A nanobody against the UPF0235 protein KDC27_10895

An arginine in a loop near the N-terminus stood out in this site on KDC27_10895, a UPF0235 protein from an Acidobacteriota bacterium. Its long, positively charged side chain lay beside a helical surface rich in alanine and other small residues. The binder was a nanobody, numbered here sequentially along its chain. All structures and outcomes were computed, with every verdict coming from a model and none from an experiment.

Target sequence: MGRITLRVQPGAAKRRVAGKVGEEWKIAVTAPPVDGKANQASIELVAAVCGTAKSSVTLIAGATARRKVFEVEGKTPEELEASFRAAGTSLR

Starting nanobody: EVQLVESGGGVVQPGGSLRLSCVASRIIVRSSIMAWYRQTPGNQRDWLATIYRNGSLSYADSVKGRFTVSRDNAKNTVYLQMNSLRPEDTALYYCRDILGAYWGQGTLVTVSS

Predicted structure:
């Protein structure tokens, strides 16, 4: 199981993988930061970016914080980093 | 606004092949993260394959080696080549722009003898 720490911007106009803040990827979700909605939207986006089922993604830390830690079943930390790099990279 | 139109589904025998197409409008496929999903009745949509902006590919274990995703940027189209089809591949197949959260209408694939 791999873990990835993300900086999450709730309430954004569009979903995005925005780039890194330090060593951590920043993502944006459209869901508001209330009643776990941003957490669920973040889980869905992580699953979509990494190419896995939503049920394979668990929020393990940061439920009430912008800095959140996700655990992804069946993916290594290196694979998670590669997926976010591929999702955030402009075409070259 | 954004439209994704899947096509190429049909009835095929086990071991057969199909190529699905997803034609996009109002988004640029080359600049998008595009994915294929499928859904059987009563179940959630299952992820199958993703083509990322930089051209890298990812596949679900269930289809790895049998399915290939590709794109034709000039035609703004994403493809799913499906080989060695099995009865359990019978489903409604969808394409998706995963960041924009847009889905197509689906195209039905039936694998039966």
């Amino acid at each position: 199981m791999g873990r990835i720490t993300l900086r999450v911007q709730p309430g954004a106009a569009k979903r995005r993988v925005a780039g890194k803040v330090g060593e951590e990827w920043k993502i944006a979700v459209t869901a508001p930061p209330v009643d776990g909605k941003a957490n669920q939207a973040s889980i869905e986006l992580v699953a979509a970016v990494c190419g896995t089922a939503k049920s394979s993604v668990t929020l393990i830390a940061g439920a009430t914080a912008r800095r959140k830690v996700f655990e992804v079943e069946g993916k290594t930390p290196e694979e998670l980093e590669a997926s976010f790099r591929a999702a955030g990279t402009s075409l070259r | 606004e954004v439209q994704l139109v899947e096509s190429g589904g049909g009835v095929v025998q086990p071991g057969g092949s199909l190529r699905l197409s997803c034609v996009a409008s109002r988004i640029i496929v080359r600049s998008s993260i595009m994915a294929w999903y499928r859904q059987t009745p009563g179940n959630q949509r299952d992820w199958l394959a993703t083509i990322y902006r930089n051209g890298s590919l990812s596949y679900a274990d269930s289809v790895k080696g049998r399915f290939t995703v590709s794109r034709d940027n000039a035609k703004n189209t994403v493809y799913l080549q499906m080989n060695s089809l099995r009865p359990e591949d019978t489903a409604l197949y969808y394409c998706r722009d995963i960041l924009g959260a847009y889905w197509g209408q689906g195209t039905l694939v039936t694998v039966s003898s």

In the starting model, the binder's CDR3 residues I98 and L99 hydrogen-bonded through their backbone to that arginine, target R15. In CDR2, Y52 and R53 bonded to the backbone of target V49 and A87, respectively. Binder S31, I33 and W47 rested against target L91, A87 and G51, in that order. Each variant was made from the current lead, initially this design, and compared with it.

For this binder, the CDR2 mutation N54D was predicted to hinder binding severely. The asparagine had only grazed target A86, yet with aspartate the complex could not be modelled reliably. The two side chains are similar in shape, so a charge left uncompensated near the end of the target helix may have been responsible.

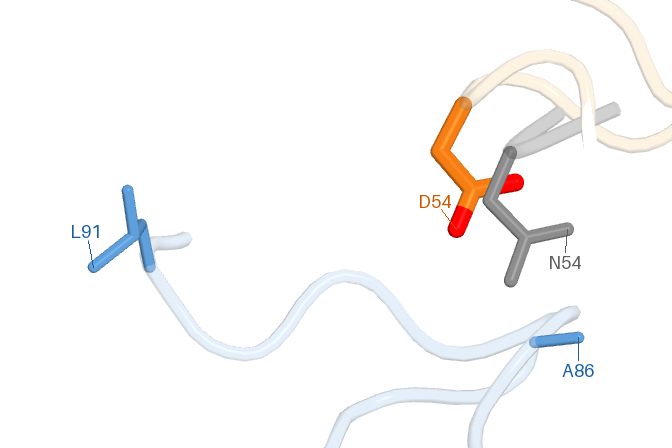
N54D near target A86 and L91, with the old side chain gray, the new one orange and target residues blue. These views use one predicted model apiece and draw its polar contacts as dashes; the text goes by what most predictions agree on, which may be fewer bonds.

When T50I was introduced in CDR2, the computed verdict was impairment. Threonine had made slight contact with target G51, and the isoleucine variant had no dependable docking position. Extra bulk or the missing hydroxyl could have mattered, but the contacts did not say which.

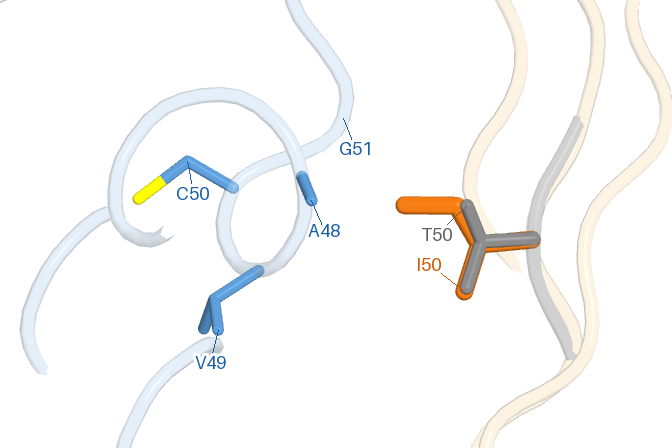
T50I laid onto the earlier design's pose, with target A48, V49, C50 and G51.

The S58N variant, also in CDR2, gained predicted affinity and became the current lead. Serine had brushed target K75, while the longer asparagine also reached C50 and S83, all lightly. Elsewhere, binder R53 lost its contact with target L91. The amide may have fitted this edge of the site better, although such faint contacts were a thin explanation.

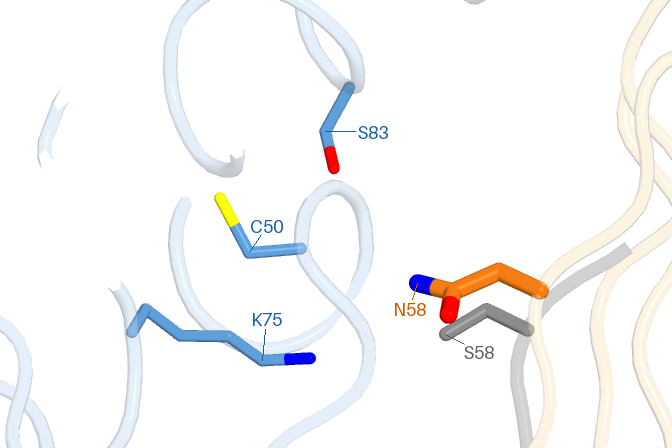
S58N with target C50, K75 and S83.

Under L99Y, in CDR3, modelled affinity went down sharply. Leucine had lain against target R16 while its backbone bonded to R15. With tyrosine, no trustworthy arrangement emerged. A backbone bond does not itself require leucine, so the larger, rigid ring perhaps kept the loop from seating.

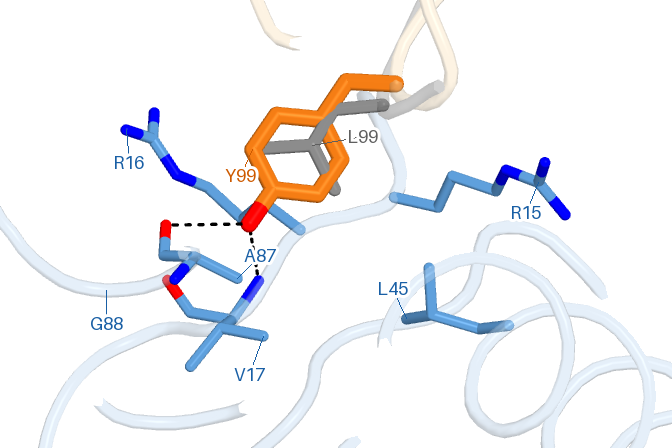
L99Y with target R15, R16, V17, L45, A87 and G88.

After N54D, now on the S58N background, the binder was predicted to hold the target far more loosely than the current lead did. Asparagine had been nestled against target A86, and aspartate again left the binding geometry uncertain. Alanine offers a carboxylate nothing in return for shedding water.

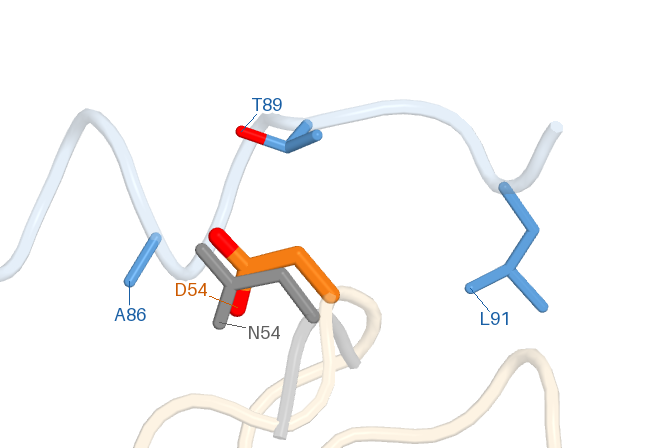
N54D with target A86, T89 and L91.

The binder with R96T, in CDR3, was expected to bind less avidly than the current lead. Arginine had formed a salt bridge with target E44, despite lying near the like charge of target R15. The short threonine kept no consistent contact. Whatever repulsion it relieved apparently did not make up for the lost reach and charge.

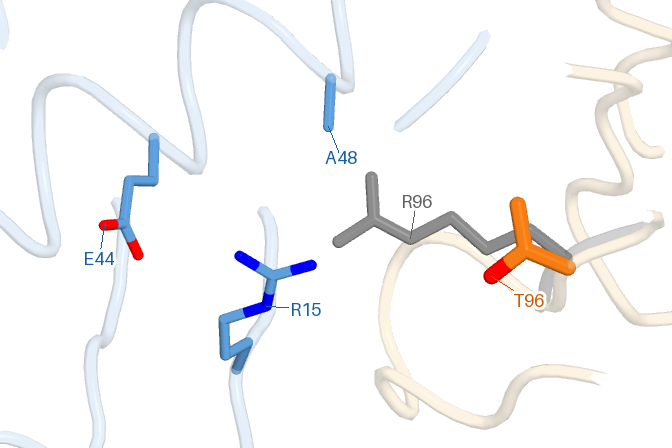
R96T with target R15, E44 and A48.

Y52L, in CDR2, strongly hindered predicted binding. Tyrosine had hydrogen-bonded to the backbone of target V49 and leaned on A86 and A87, linking two helices. Leucine is shorter and has no polar group to make that bond, and its complex could not be placed with confidence.

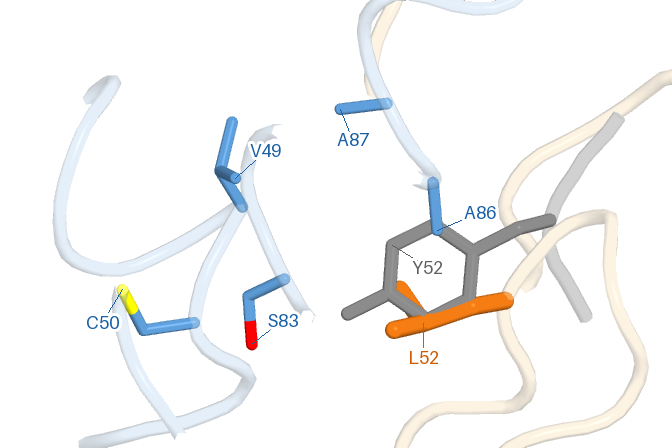
Y52L with target V49, C50, S83, A86 and A87.

With Y52H introduced, the computed verdict was severe impairment, and no reliable binding mode was found. Histidine is aromatic and can form hydrogen bonds, but its smaller ring probably could not both cover target A86 and A87 and reach the V49 backbone.

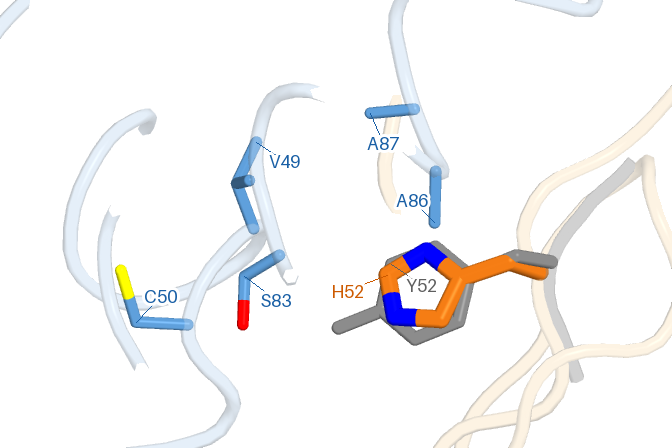
Y52H with target V49, C50, S83, A86 and A87.

The Y52F variant lost much of its predicted affinity, and its position on the target was uncertain. Phenylalanine retains the ring that had lain on target A86 and A87 and lacks only the hydroxyl. This was the cleanest evidence that the bond to target V49 helped anchor the binder.

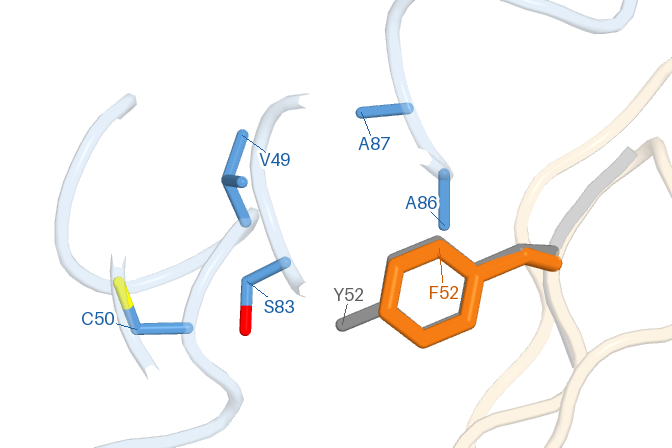
Y52F with target V49, C50, S83, A86 and A87.

Under N54F, modelled affinity went down. Where asparagine had sat against target A86, phenylalanine only skimmed G88 and T89. The large ring seemed to find no pocket to repay the contact it gave up.

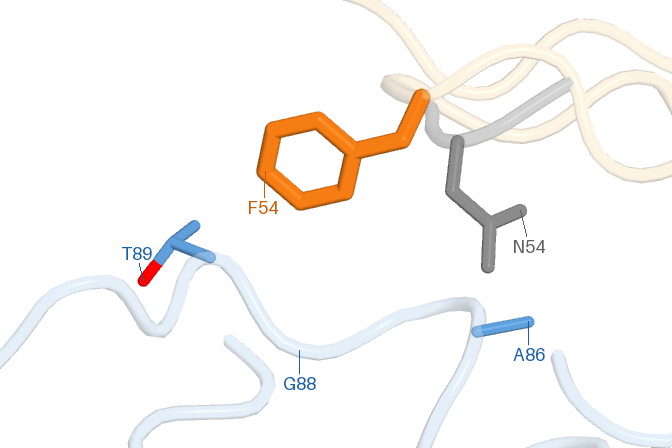
N54F with target A86, G88 and T89.

After Y52I, the predicted hold was far looser than that of the current lead, with no credible docked structure. Branched and wholly nonpolar, isoleucine offered neither a flat ring for target A86 and A87 nor a donor for the V49 backbone. Hydrophobicity alone did not appear to suffice.

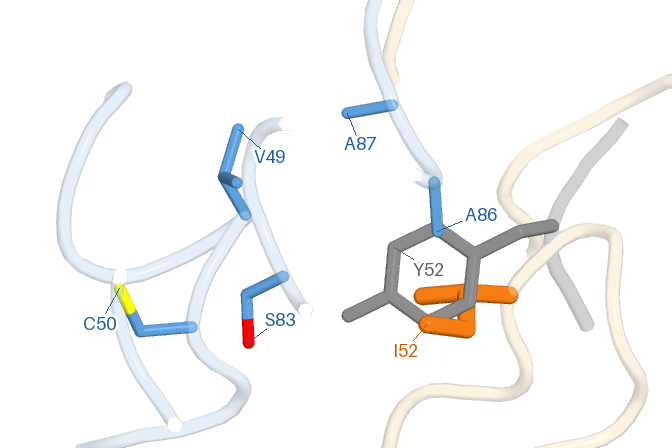
Y52I with target V49, C50, S83, A86 and A87.

The binder with I98P, in CDR3, was expected to bind far less avidly than the current lead. Like isoleucine, proline made a backbone hydrogen bond to target R15 and rested on A48, so the contacts did not explain the loss. Proline restricts the backbone and offers less nonpolar surface, and either could have contributed.

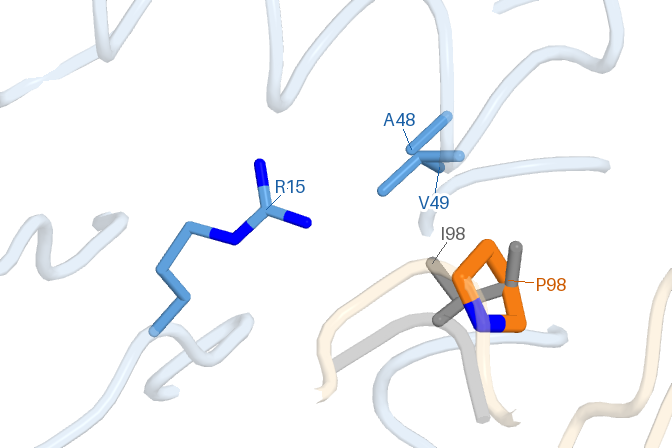
I98P with target R15, A48 and V49.

S56R, in CDR2, hindered predicted binding. Serine had scarcely met target A86, whereas arginine pressed against it, so closer contact did not mean a better design. Confining a long, flexible, charged side chain against alanine may have cost more than it returned.

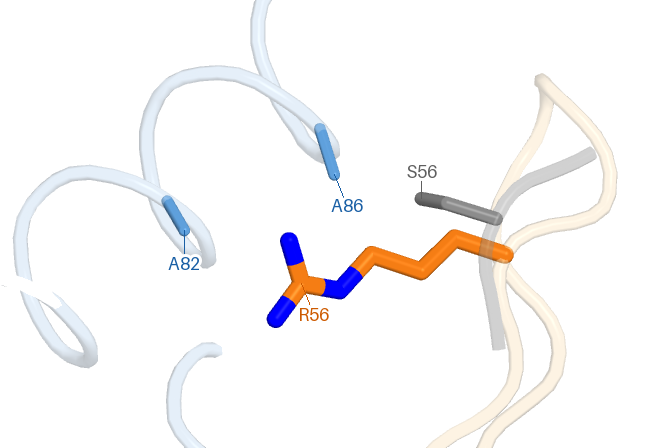
S56R with target A82 and A86.

When R53N was introduced in CDR2, the computed verdict was improvement, and this variant became the current lead, keeping S58N. Arginine had hydrogen-bonded to the backbone of target A87, while asparagine settled against S90. A compact, neutral amide may have suited the target's C-terminal tail, which ends in the positively charged R92, enough to outweigh the lost bond.

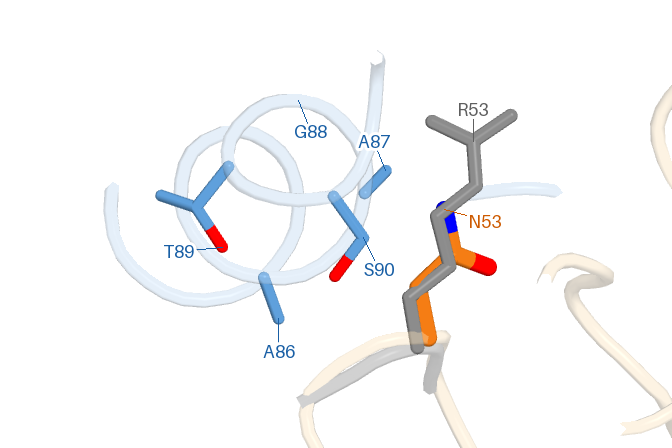
R53N with target A86, A87, G88, T89 and S90.

The N54D variant of this new lead lost predicted affinity by a wide margin. Asparagine had still been resting on target A86, and aspartate once more gave no well-defined complex. The same result with either arginine or asparagine next door pointed to a problem with the carboxylate itself.

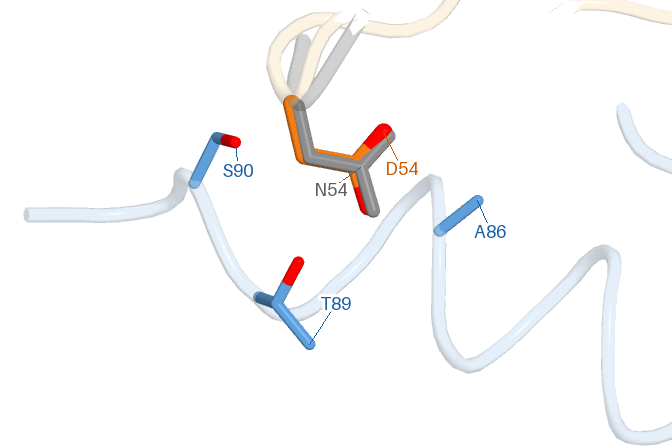
N54D laid onto the earlier design's pose, with target A86, T89 and S90.

Under R96A, modelled affinity went down. Alanine had no lasting contact with the target, although binder L99 gained one with target L45. In this lead, the arginine had been near target R15 but showed no salt bridge to E44, so that bridge could not account for both losses at position 96. The long side chain may also have supported CDR3, but the contacts left this unresolved.

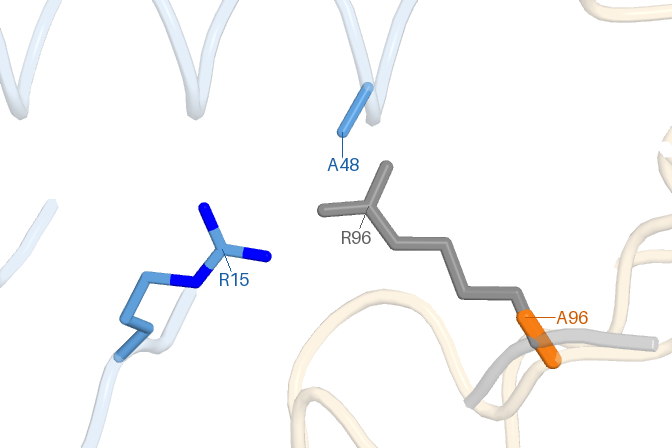
R96A with target R15 and A48.

After N54H, the binder was predicted to hold on more loosely than the current lead did. Histidine lay against target T89 and bonded to its backbone, but gave up the contact that asparagine had made with A86. As with phenylalanine, a ring seemed to draw this position away from the helix face.

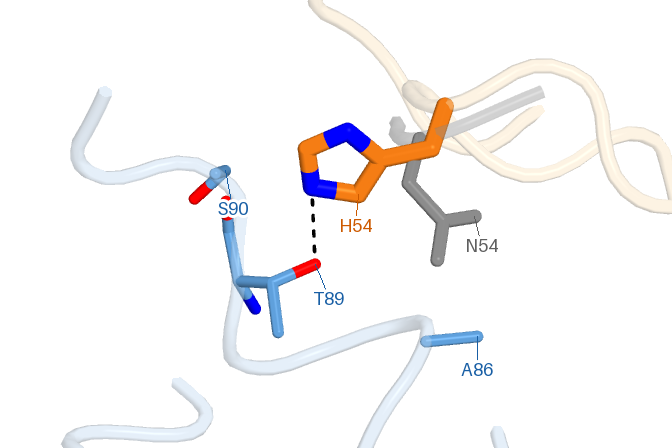
N54H with target A86, T89 and S90.

The binder with A101D, in CDR3, was expected to bind more avidly than the current lead, and replaced it. Alanine had been at the fringe of target R15, and aspartate came to lie against it. A negative charge plausibly suited the neighbouring positive charges of target R15 and binder R96, although no salt bridge to the target was identified.

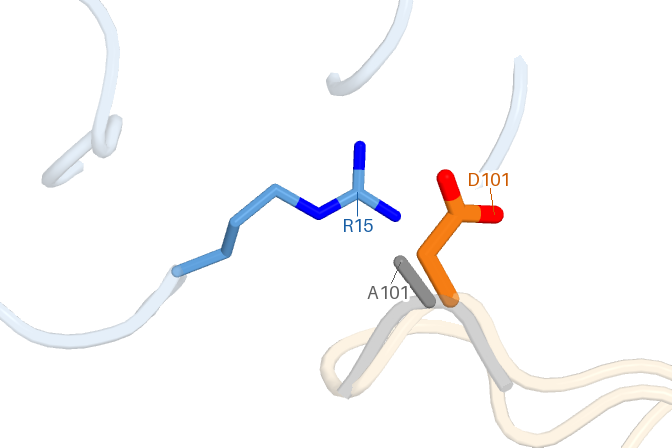
A101D with target R15.

The best design overall carried R53N, S58N and A101D. Its interface was modelled with confidence, and it was predicted to bind far better than the starting nanobody.

Final nanobody: EVQLVESGGGVVQPGGSLRLSCVASRIIVRSSIMAWYRQTPGNQRDWLATIYNNGSLNYADSVKGRFTVSRDNAKNTVYLQMNSLRPEDTALYYCRDILGDYWGQGTLVTVSS

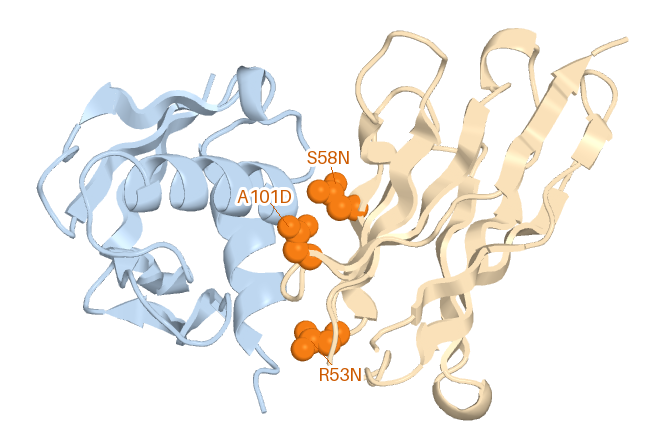
The whole final complex, with the target pale blue, the binder pale orange and the side chains that differ from the start as orange spheres.

The predictions favored a binder that engaged both the target's helices and its R15 loop. On the helices, binder position 52 called for tyrosine, bonding to the V49 backbone and lying across S83, A86 and A87. Even phenylalanine was no substitute. Neutral asparagines were preferred around it: N53 against target S90, N54 against A86 with a hydrogen bond to T89, and N58 at the periphery. Binder I33 and W47 also met target A87 and G51, but were never varied.

At target R15, the predictions favored backbone hydrogen bonds from binder I98 and L99, with their aliphatic side chains retained, plus arginine at 96 and aspartate at 101. They argued against aspartate or a ring at 54, enlarging T50 to isoleucine or S56 to arginine, short side chains at 96, proline at 98 and tyrosine at 99. Placement mattered most clearly for aspartate, which was predicted to help beside the target's arginine and to do severe harm beside its alanine-rich helix.